Designing a minibinder against the ribonuclease VapC

The binder covers a largely helical patch of the bacterial ribonuclease VapC, where leucine, isoleucine, valine and tryptophan side chains lie alongside a loop methionine and a glutamate.

Target sequence: MIVLDTHVLVWWIGGDPKLSRKASDTIRKELPNGNLGIPAISAWEVGMLVAKGRLALGMDIDEWLNILLSVLNVTLLPLTAQAALDSTRLPGDFHGDPADRMIVATARAENAPLVTADQRIRAYRHVRTIW

The starting design is a 64-residue minibinder: SPPSPEEVKRYVEETLERLRRASPEERERILREFKAKAKAHPREFRKQVRESGDQELALALLSL

A model of the two together, with the target as the first chain:
Amino acid sequence: MIVLDTHVLVWWIGGDPKLSRKASDTIRKELPNGNLGIPAISAWEVGMLVAKGRLALGMDIDEWLNILLSVLNVTLLPLTAQAALDSTRLPGDFHGDPADRMIVATARAENAPLVTADQRIRAYRHVRTIW
Amino acid sequence: SPPSPEEVKRYVEETLERLRRASPEERERILREFKAKAKAHPREFRKQVRESGDQELALALLSL
């Protein structure tokens, strides 16, 4: 299992060149095996970006998500009560906003690397990252 | 006039067959053609790609 943060998800789906070659190659290798996960908070973040006019999808967001989960077989990783609590007490010093903390906690709960460009998350020593 | 559901289904099936035989460079061209047609008729293409279950064409649709 690899976990994508919200920006990586958006860049991957959109074919955006901001996606690093290593992230792109890793996603390509894992996609056929059903090993891609996204945190549930990322669905909320995509929804907010669309609602604010910061992201345009070429289709209705519910249909977009359905194809992502049912055809691409991306796993939507729930924000469990345990992961939500753990997001408030991450080991070491991590000063990310609430969404970043929940994403990190979800990846940690899965014992999975997080694909992210975020330098604060990449510097955090208690989650593996890919970029 | 817009293509029938059966015409789109046949096009999707043919596209998948072409992709099975394609080199990496040919795949990029085939996907570009597919995206252009899907953009012109989005509802029926989304339906047929969902029914096909193909991940590469699904990703192409999501990228539009």

All structures and outcomes here come from computation, and none has been measured in an experiment. Each trial mutates the current lead, the best binder design so far.

Trial 1. In binder helix 4, Gln55 touches target Leu31 and Leu72 and hydrogen-bonds to the Leu72 backbone. Ala58 meets target Val71 and Leu72, and Leu62 nestles among target Ile13, Met59, Trp64, Ile67, Leu68 and Leu72. What happens with valine in place of both Gln55 and Ala58, and tyrosine in place of Leu62?

Result: Predicted affinity decreases sharply, and no reliable binding arrangement emerges. Tyrosine may be too large and polar for this hydrophobic pocket, though the valines could also contribute.

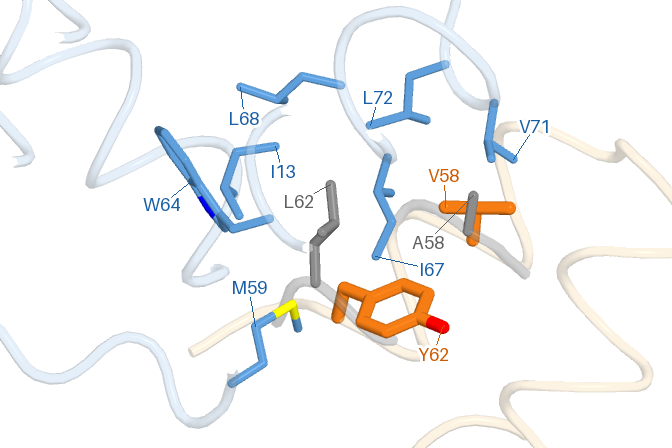
Tyrosine in place of Leu62 and valine in place of Ala58 near target Trp64, Val71 and Leu72, with old side chains gray, new ones orange and target residues blue. In every panel, a dashed line is a polar contact in that particular model; some don't hold up in repeat predictions, and the text doesn't count them.

Trial 2. Binder Val8 and Leu57 have no lasting target contact, while the terminal Leu64 forms a backbone hydrogen bond with target Gly58. What follows from isoleucine in place of Val8, phenylalanine in place of Leu57 and valine in place of Leu64?

Result: The design ranks far lower, and its placement is uncertain. The contacts do not explain why.

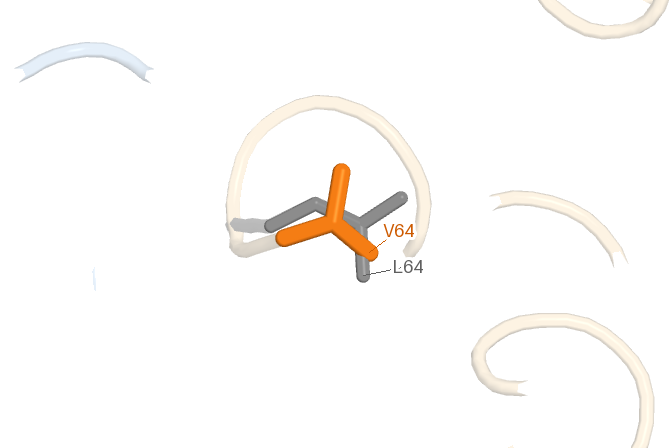
Valine in place of Leu64, with no target residue close enough to draw.

Trial 3. Binder Gln55 lies against target Leu31 and Leu72, and Leu59, a turn along helix 4, against target Trp12, Ile13 and Leu72. How do methionine in place of Gln55 and valine in place of Leu59 fare?

Result: The modelled interaction gets weaker. Met55 keeps the packing but loses the hydrogen bond, and Val59 reaches only target Leu72. These losses probably outweigh a new hydrogen bond from binder Arg50 to target Asn66.

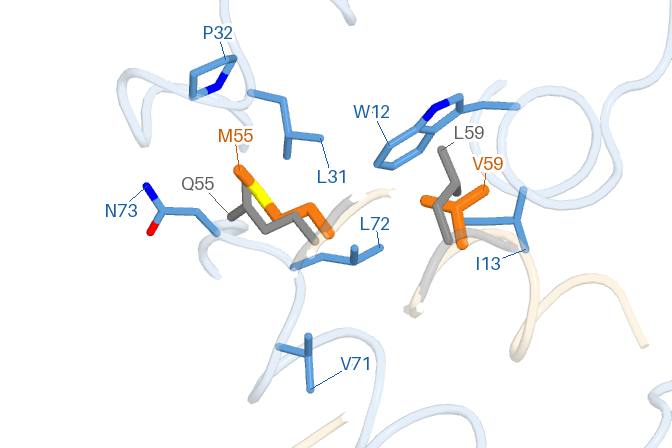
Methionine in place of Gln55 and valine in place of Leu59, near target Trp12, Ile13, Leu31 and Leu72.

Trial 4. At the same sites around target Leu72, what about isoleucine in place of Gln55 and alanine in place of Leu59?

Result: This is expected to be a much weaker binder, with no dependable fit. Alanine is probably too short to cover target Trp12 and Ile13.

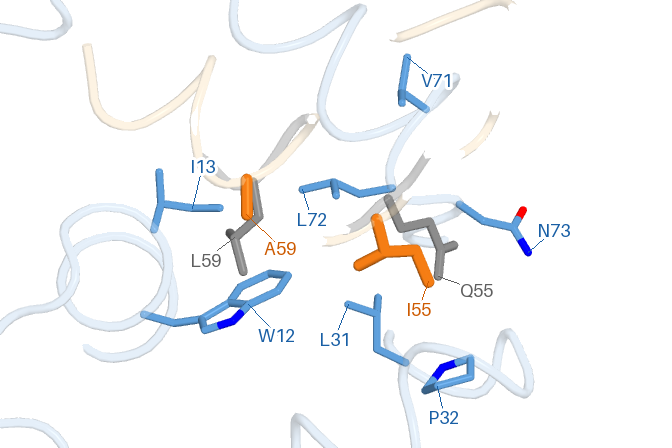
Isoleucine in place of Gln55 and alanine in place of Leu59, near target Trp12, Ile13, Leu31 and Leu72.

Trial 5. Arg50, in binder helix 3, rests on target Ile67, and Leu61, in helix 4, grazes target Met59. What comes of phenylalanine in place of Arg50 and tryptophan in place of Leu61?

Result: The pair is predicted to impair binding severely, leaving the complex ill defined. One or both rings may be hard to accommodate.

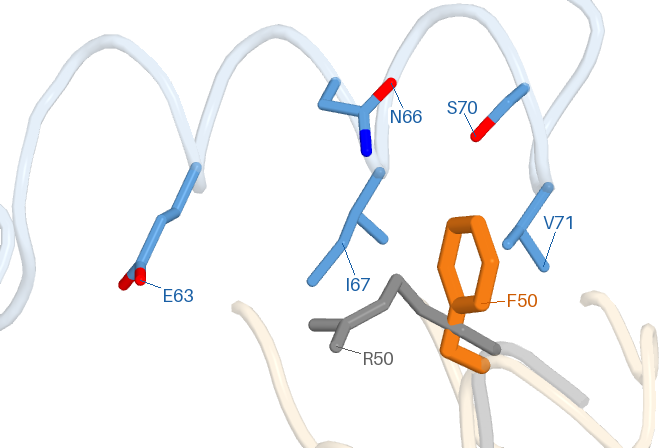
Phenylalanine in place of Arg50, near target Glu63, Asn66 and Ile67.

Trial 6. Arg46, in binder helix 3, touches target Met59 and forms a salt bridge with target Glu63, while binder Leu62 fills the hydrophobic pocket. What is the effect of glutamate in place of Arg46 and phenylalanine in place of Leu62?

Result: The design ranks far lower and cannot be placed reliably. Glutamate may repel target Glu63, and phenylalanine may crowd the pocket.

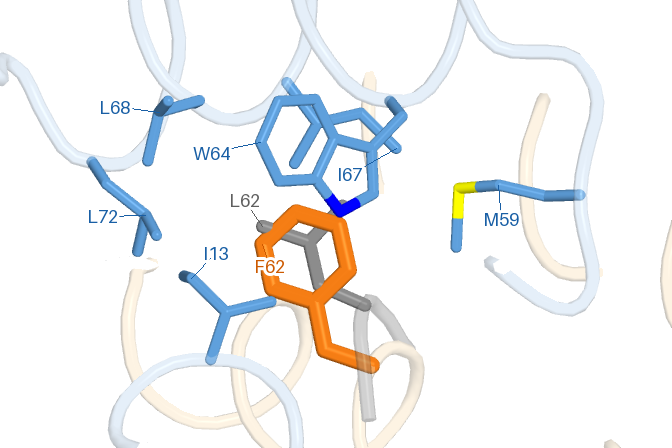
Phenylalanine in place of Leu62, near target Ile13, Trp64 and Leu68.

Trial 7. Binder Arg50 contacts target Ile67, the loop residue Asp54 brushes target Val71, and Leu61 skims target Met59. How does the design respond to leucine in place of Arg50, glutamate in place of Asp54 and aspartate in place of Leu61?

Result: Predicted affinity decreases. Leu50 and Glu54 keep the old contacts, and Gln55 gains a hydrogen bond to the target Val71 backbone. However, Asp61 has no steady partner and Leu62 loses target Leu68, perhaps because aspartate, a poor helix former, unsettles helix 4.

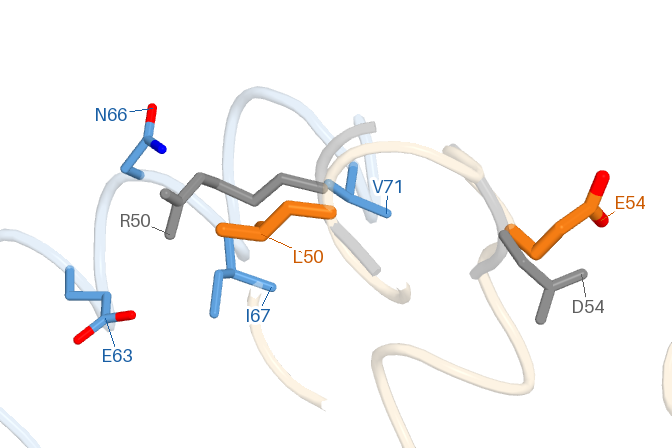
Leucine in place of Arg50 and glutamate in place of Asp54, near target Ile67 and Val71.

Trial 8. Binder Arg50 sits on target Ile67, and the loop residue Gly53 just reaches target Val71. What happens with aspartate in place of Arg50 and leucine in place of Gly53?

Result: The modelled interaction gets much weaker, with no settled arrangement. Aspartate may be repelled by target Glu63, and the loop may need glycine's flexibility.

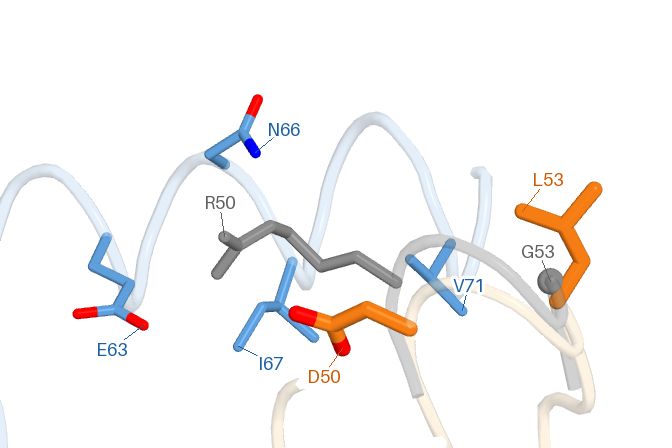
Aspartate in place of Arg50 and leucine in place of Gly53, near target Glu63, Ile67 and Val71.

Trial 9. Binder Arg46 touches target Met59 and pairs with Glu63, while binder Gln55 hydrogen-bonds to the target Leu72 backbone. What follows from alanine in place of Arg46 and arginine in place of Gln55?

Result: Predicted affinity increases, and this becomes the current lead. Ala46 still touches target Glu63, whose salt bridge passes to binder Arg50. Arg55 lies against target Leu31 and Leu72 without the hydrogen bond. Binder Leu61 now rests on target Met59, and Leu62 gains a backbone hydrogen bond to target Trp64. Helix 4 may sit more snugly, but neither mutation can be credited alone.

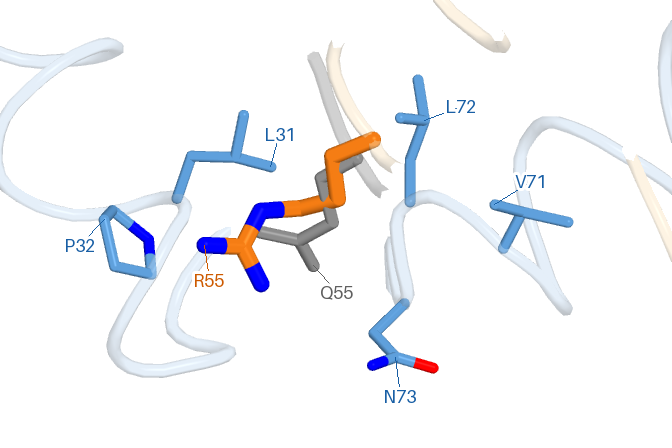
Arginine in place of Gln55, near target Leu31, Pro32 and Leu72.

Trial 10. Binder Arg50 now meets target Glu63 and Val71, and Ala58 faces target Val71 and Leu72. How do glutamine in place of Arg50 and tryptophan in place of Ala58 fare?

Result: The design ranks far below the current lead, and its position is uncertain. Glutamine cannot form the salt bridge, and tryptophan probably overfills alanine's space.

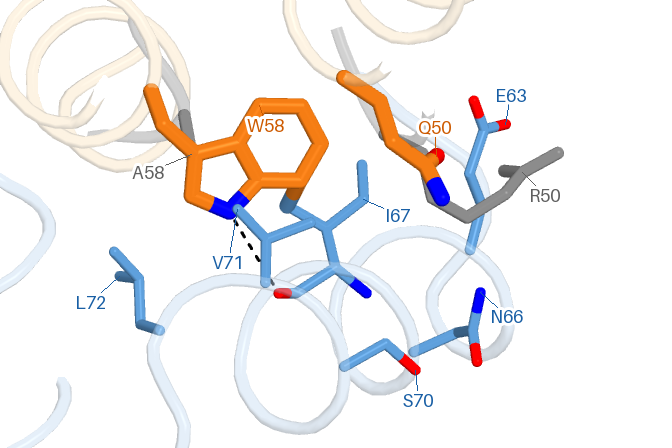
Tryptophan in place of Ala58 and glutamine in place of Arg50, near target Glu63, Val71 and Leu72.

Trial 11. Binder Arg55 covers target Leu31 and Leu72, and Leu62 occupies the pocket by target Trp64. What about tryptophan in place of Arg55 and valine in place of Leu62?

Result: This is expected to be a far weaker binder, with no trustworthy complex. Valine may underfill the pocket, though its effect cannot be separated from tryptophan's.

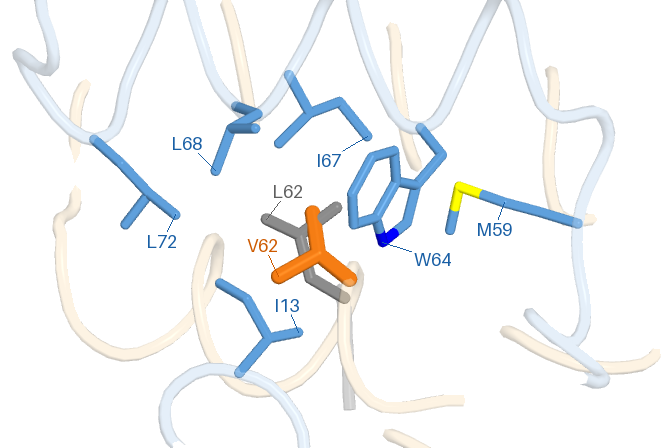
Valine in place of Leu62, near target Ile13, Trp64 and Leu68.

Trial 12. In binder helix 3, Phe45 has no regular target partner, while Arg50 pairs with target Glu63 and touches Val71. What comes of isoleucine in place of Phe45 and lysine in place of Arg50?

Result: Predicted affinity is about unchanged, and the current lead stays. Lys50 keeps both contacts and adds target Ile67, Ile45 stays off the interface, and Ala46 loses target Glu63. Lysine seems a fair substitute for arginine here.

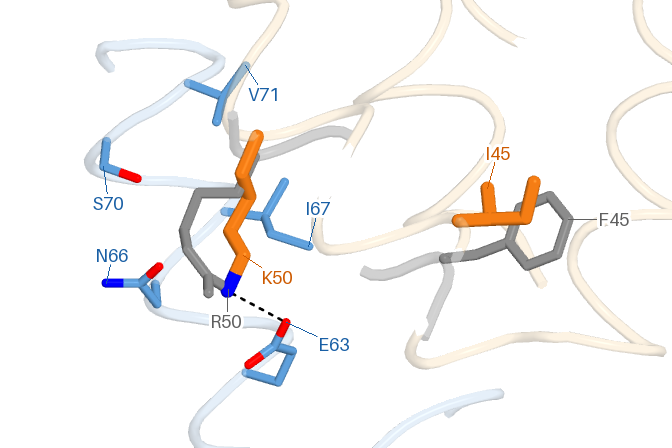
Lysine in place of Arg50 and isoleucine in place of Phe45, with target Glu63, Ile67 and Val71.

Trial 13. Binder Ala46 touches target Glu63, Leu59 meets target Trp12 and Leu72, and Leu62 sits in the pocket. What happens with serine in place of Ala46, tyrosine in place of Leu59 and lysine in place of Leu62?

Result: The mutations are predicted to impair binding greatly, and no convincing fit emerges. Burying lysine's charge among hydrophobic residues is a likely cost.

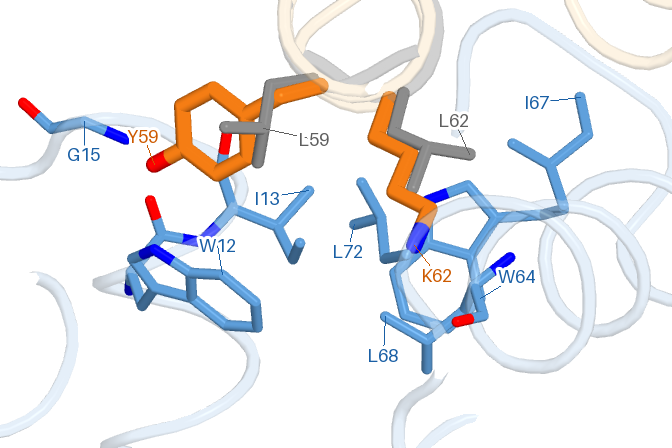
Lysine in place of Leu62 and tyrosine in place of Leu59, overlaid on the earlier design's pose near target Trp12, Ile13 and Trp64.

Trial 14. Binder Ala58 adjoins target Val71 and Leu72, Leu62 holds the pocket, and Ser63 grazes target Ile13 and Gly14. What is the effect of methionine in place of Ala58, valine in place of Leu62 and tyrosine in place of Ser63?

Result: The modelled interaction gets far weaker, and its geometry is unclear. The reshaped helix 4 probably no longer matches the target surface.

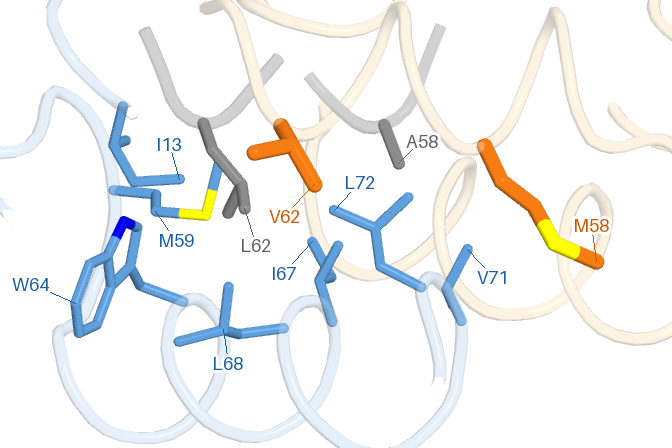
Valine in place of Leu62 and methionine in place of Ala58, near target Trp64, Val71 and Leu72.

Trial 15. Along binder helix 3, Pro42 brushes target Gly58 and Met59, Ala46 touches target Glu63, and Arg50 meets target Glu63 and Val71. How do leucine in place of Pro42, isoleucine in place of Ala46 and lysine in place of Arg50 fare?

Result: They are predicted to improve binding, and all are carried forward. Leu42 rests on target Met59, and Ile46 on target Met59, Glu63 and Ile67. Lys50 keeps the salt bridge, hydrogen-bonds to target Asn66 and lies along Ile67 and Val71. Binder Leu61 loses target Met59, but the added hydrophobic packing from helix 3 plausibly more than compensates.

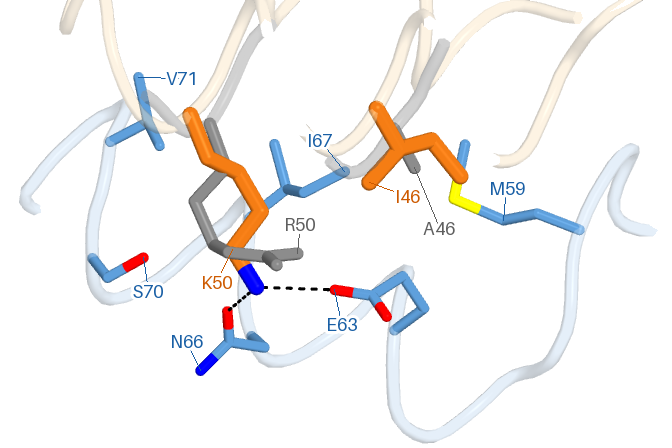
Lysine in place of Arg50 and isoleucine in place of Ala46, near target Met59, Glu63, Asn66 and Ile67.

Trial 16. Binder Val8 in helix 1, Lys37 in helix 2 and His41 in a loop all lack steady target contacts. What follows from alanine in place of Val8 and tyrosine in place of both Lys37 and His41?

Result: The design ranks about the same and is not kept. The new residues also stay off the interface, which probably explains this.

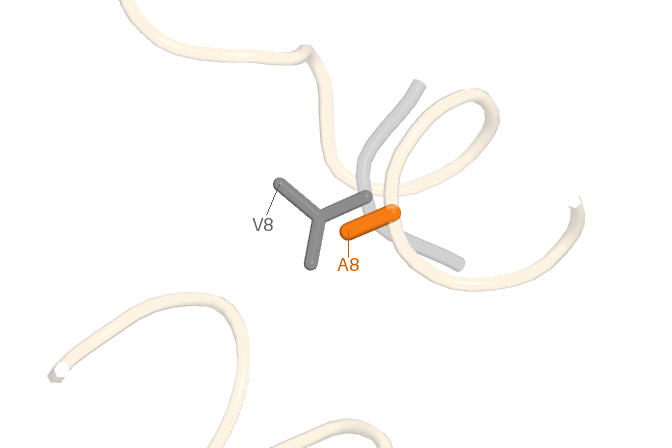
Alanine in place of Val8, with no target residue close enough to draw.

Trial 17. Binder Ile46 covers target Met59, Glu63 and Ile67; Lys50 engages target Glu63, Asn66, Ile67 and Val71; and Arg55 meets target Leu31 and Leu72. What about valine in place of Ile46, arginine in place of Lys50 and glutamine in place of Arg55?

Result: Predicted affinity decreases steeply. Val46 misses target Met59, Arg50 keeps only target Val71, and Gln55 trades target Leu31 for Asn73, hydrogen-bonding to its backbone. Binder Ala58 also loses target Leu72, and Leu62 loses target Met59, suggesting that modest mutations together loosen the whole interface.

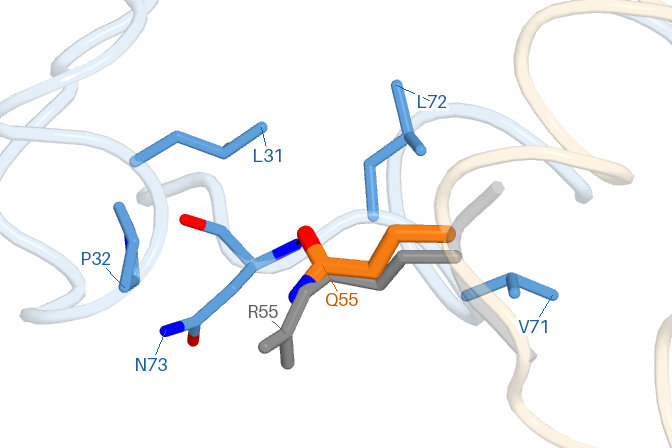
Glutamine in place of Arg55, near target Leu31, Leu72 and Asn73.

Trial 18. Binder Leu42 contacts target Met59, and Arg55 contacts target Leu31 and Leu72. What comes of phenylalanine in place of Leu42 and leucine in place of Arg55?

Result: This is expected to be a much weaker binder, and it cannot be positioned with confidence. The ring may fit poorly, or position 55 may benefit from arginine's length and charge.

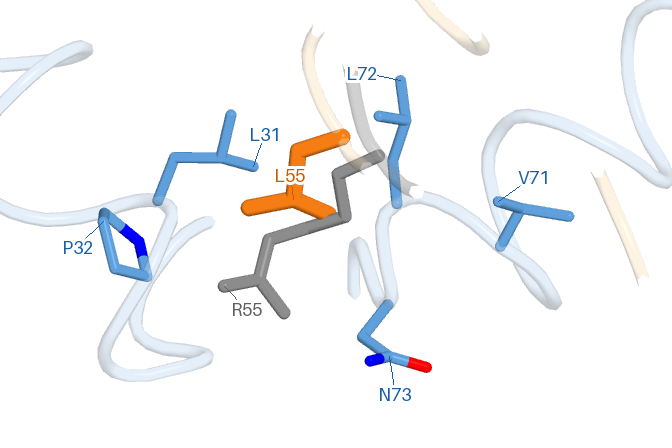
Leucine in place of Arg55, near target Leu31, Pro32 and Leu72.

Trial 19. Binder Ile46 and Lys50 share target Glu63 and Ile67, while Ala58 faces target Val71 and Leu72. What happens with lysine in place of Ile46, arginine in place of Lys50 and threonine in place of Ala58?

Result: The design ranks far lower, without a dependable arrangement. Lysine may sacrifice isoleucine's packing, and the branched threonine may crowd a close contact.

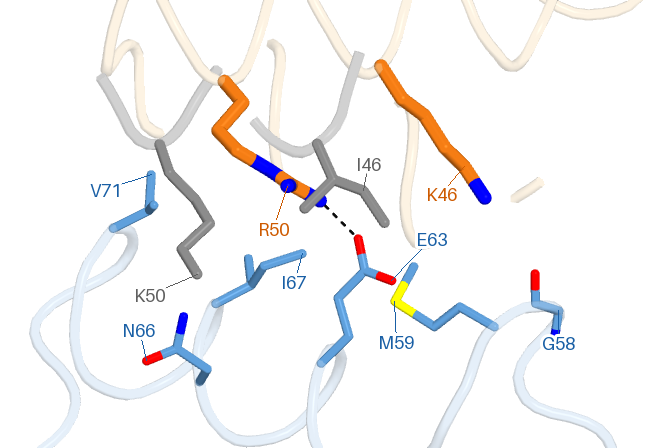
Arginine in place of Lys50 and lysine in place of Ile46, near target Met59, Glu63 and Ile67.

The best design overall comes from trial 15 and carries Leu42, Ile46 and Lys50, together with Arg55 from trial 9. It ranks far higher than the start, and its interface is predicted with confidence.

Final sequence: SPPSPEEVKRYVEETLERLRRASPEERERILREFKAKAKAHLREFIKQVKESGDRELALALLSL

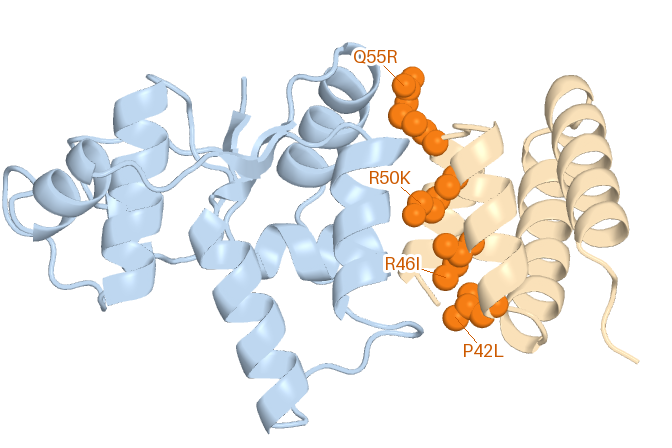
The final complex, with the target pale blue, the binder pale orange and side chains that differ from the start as orange spheres.

The predictions favor a binder that covers VapC's hydrophobic patch with two closely fitting helices. On binder helix 4, they favor leucine at 62 in the pocket by target Trp64, leucine at 59 against target Trp12 and Ile13, a small alanine at 58 against target Val71 and Leu72, and arginine at 55 over target Leu31 and Leu72. On helix 3, they favor aliphatic residues at 42 and 46 around target Met59, and a positive residue at 50, lysine in the best design, paired with target Glu63.

The predictions disfavor aromatic residues at these contact positions, acidic residues near target Glu63, shorter side chains at binder positions 59 and 62, and larger ones at 58. Because every trial combines mutations, these preferences for single positions remain inferences.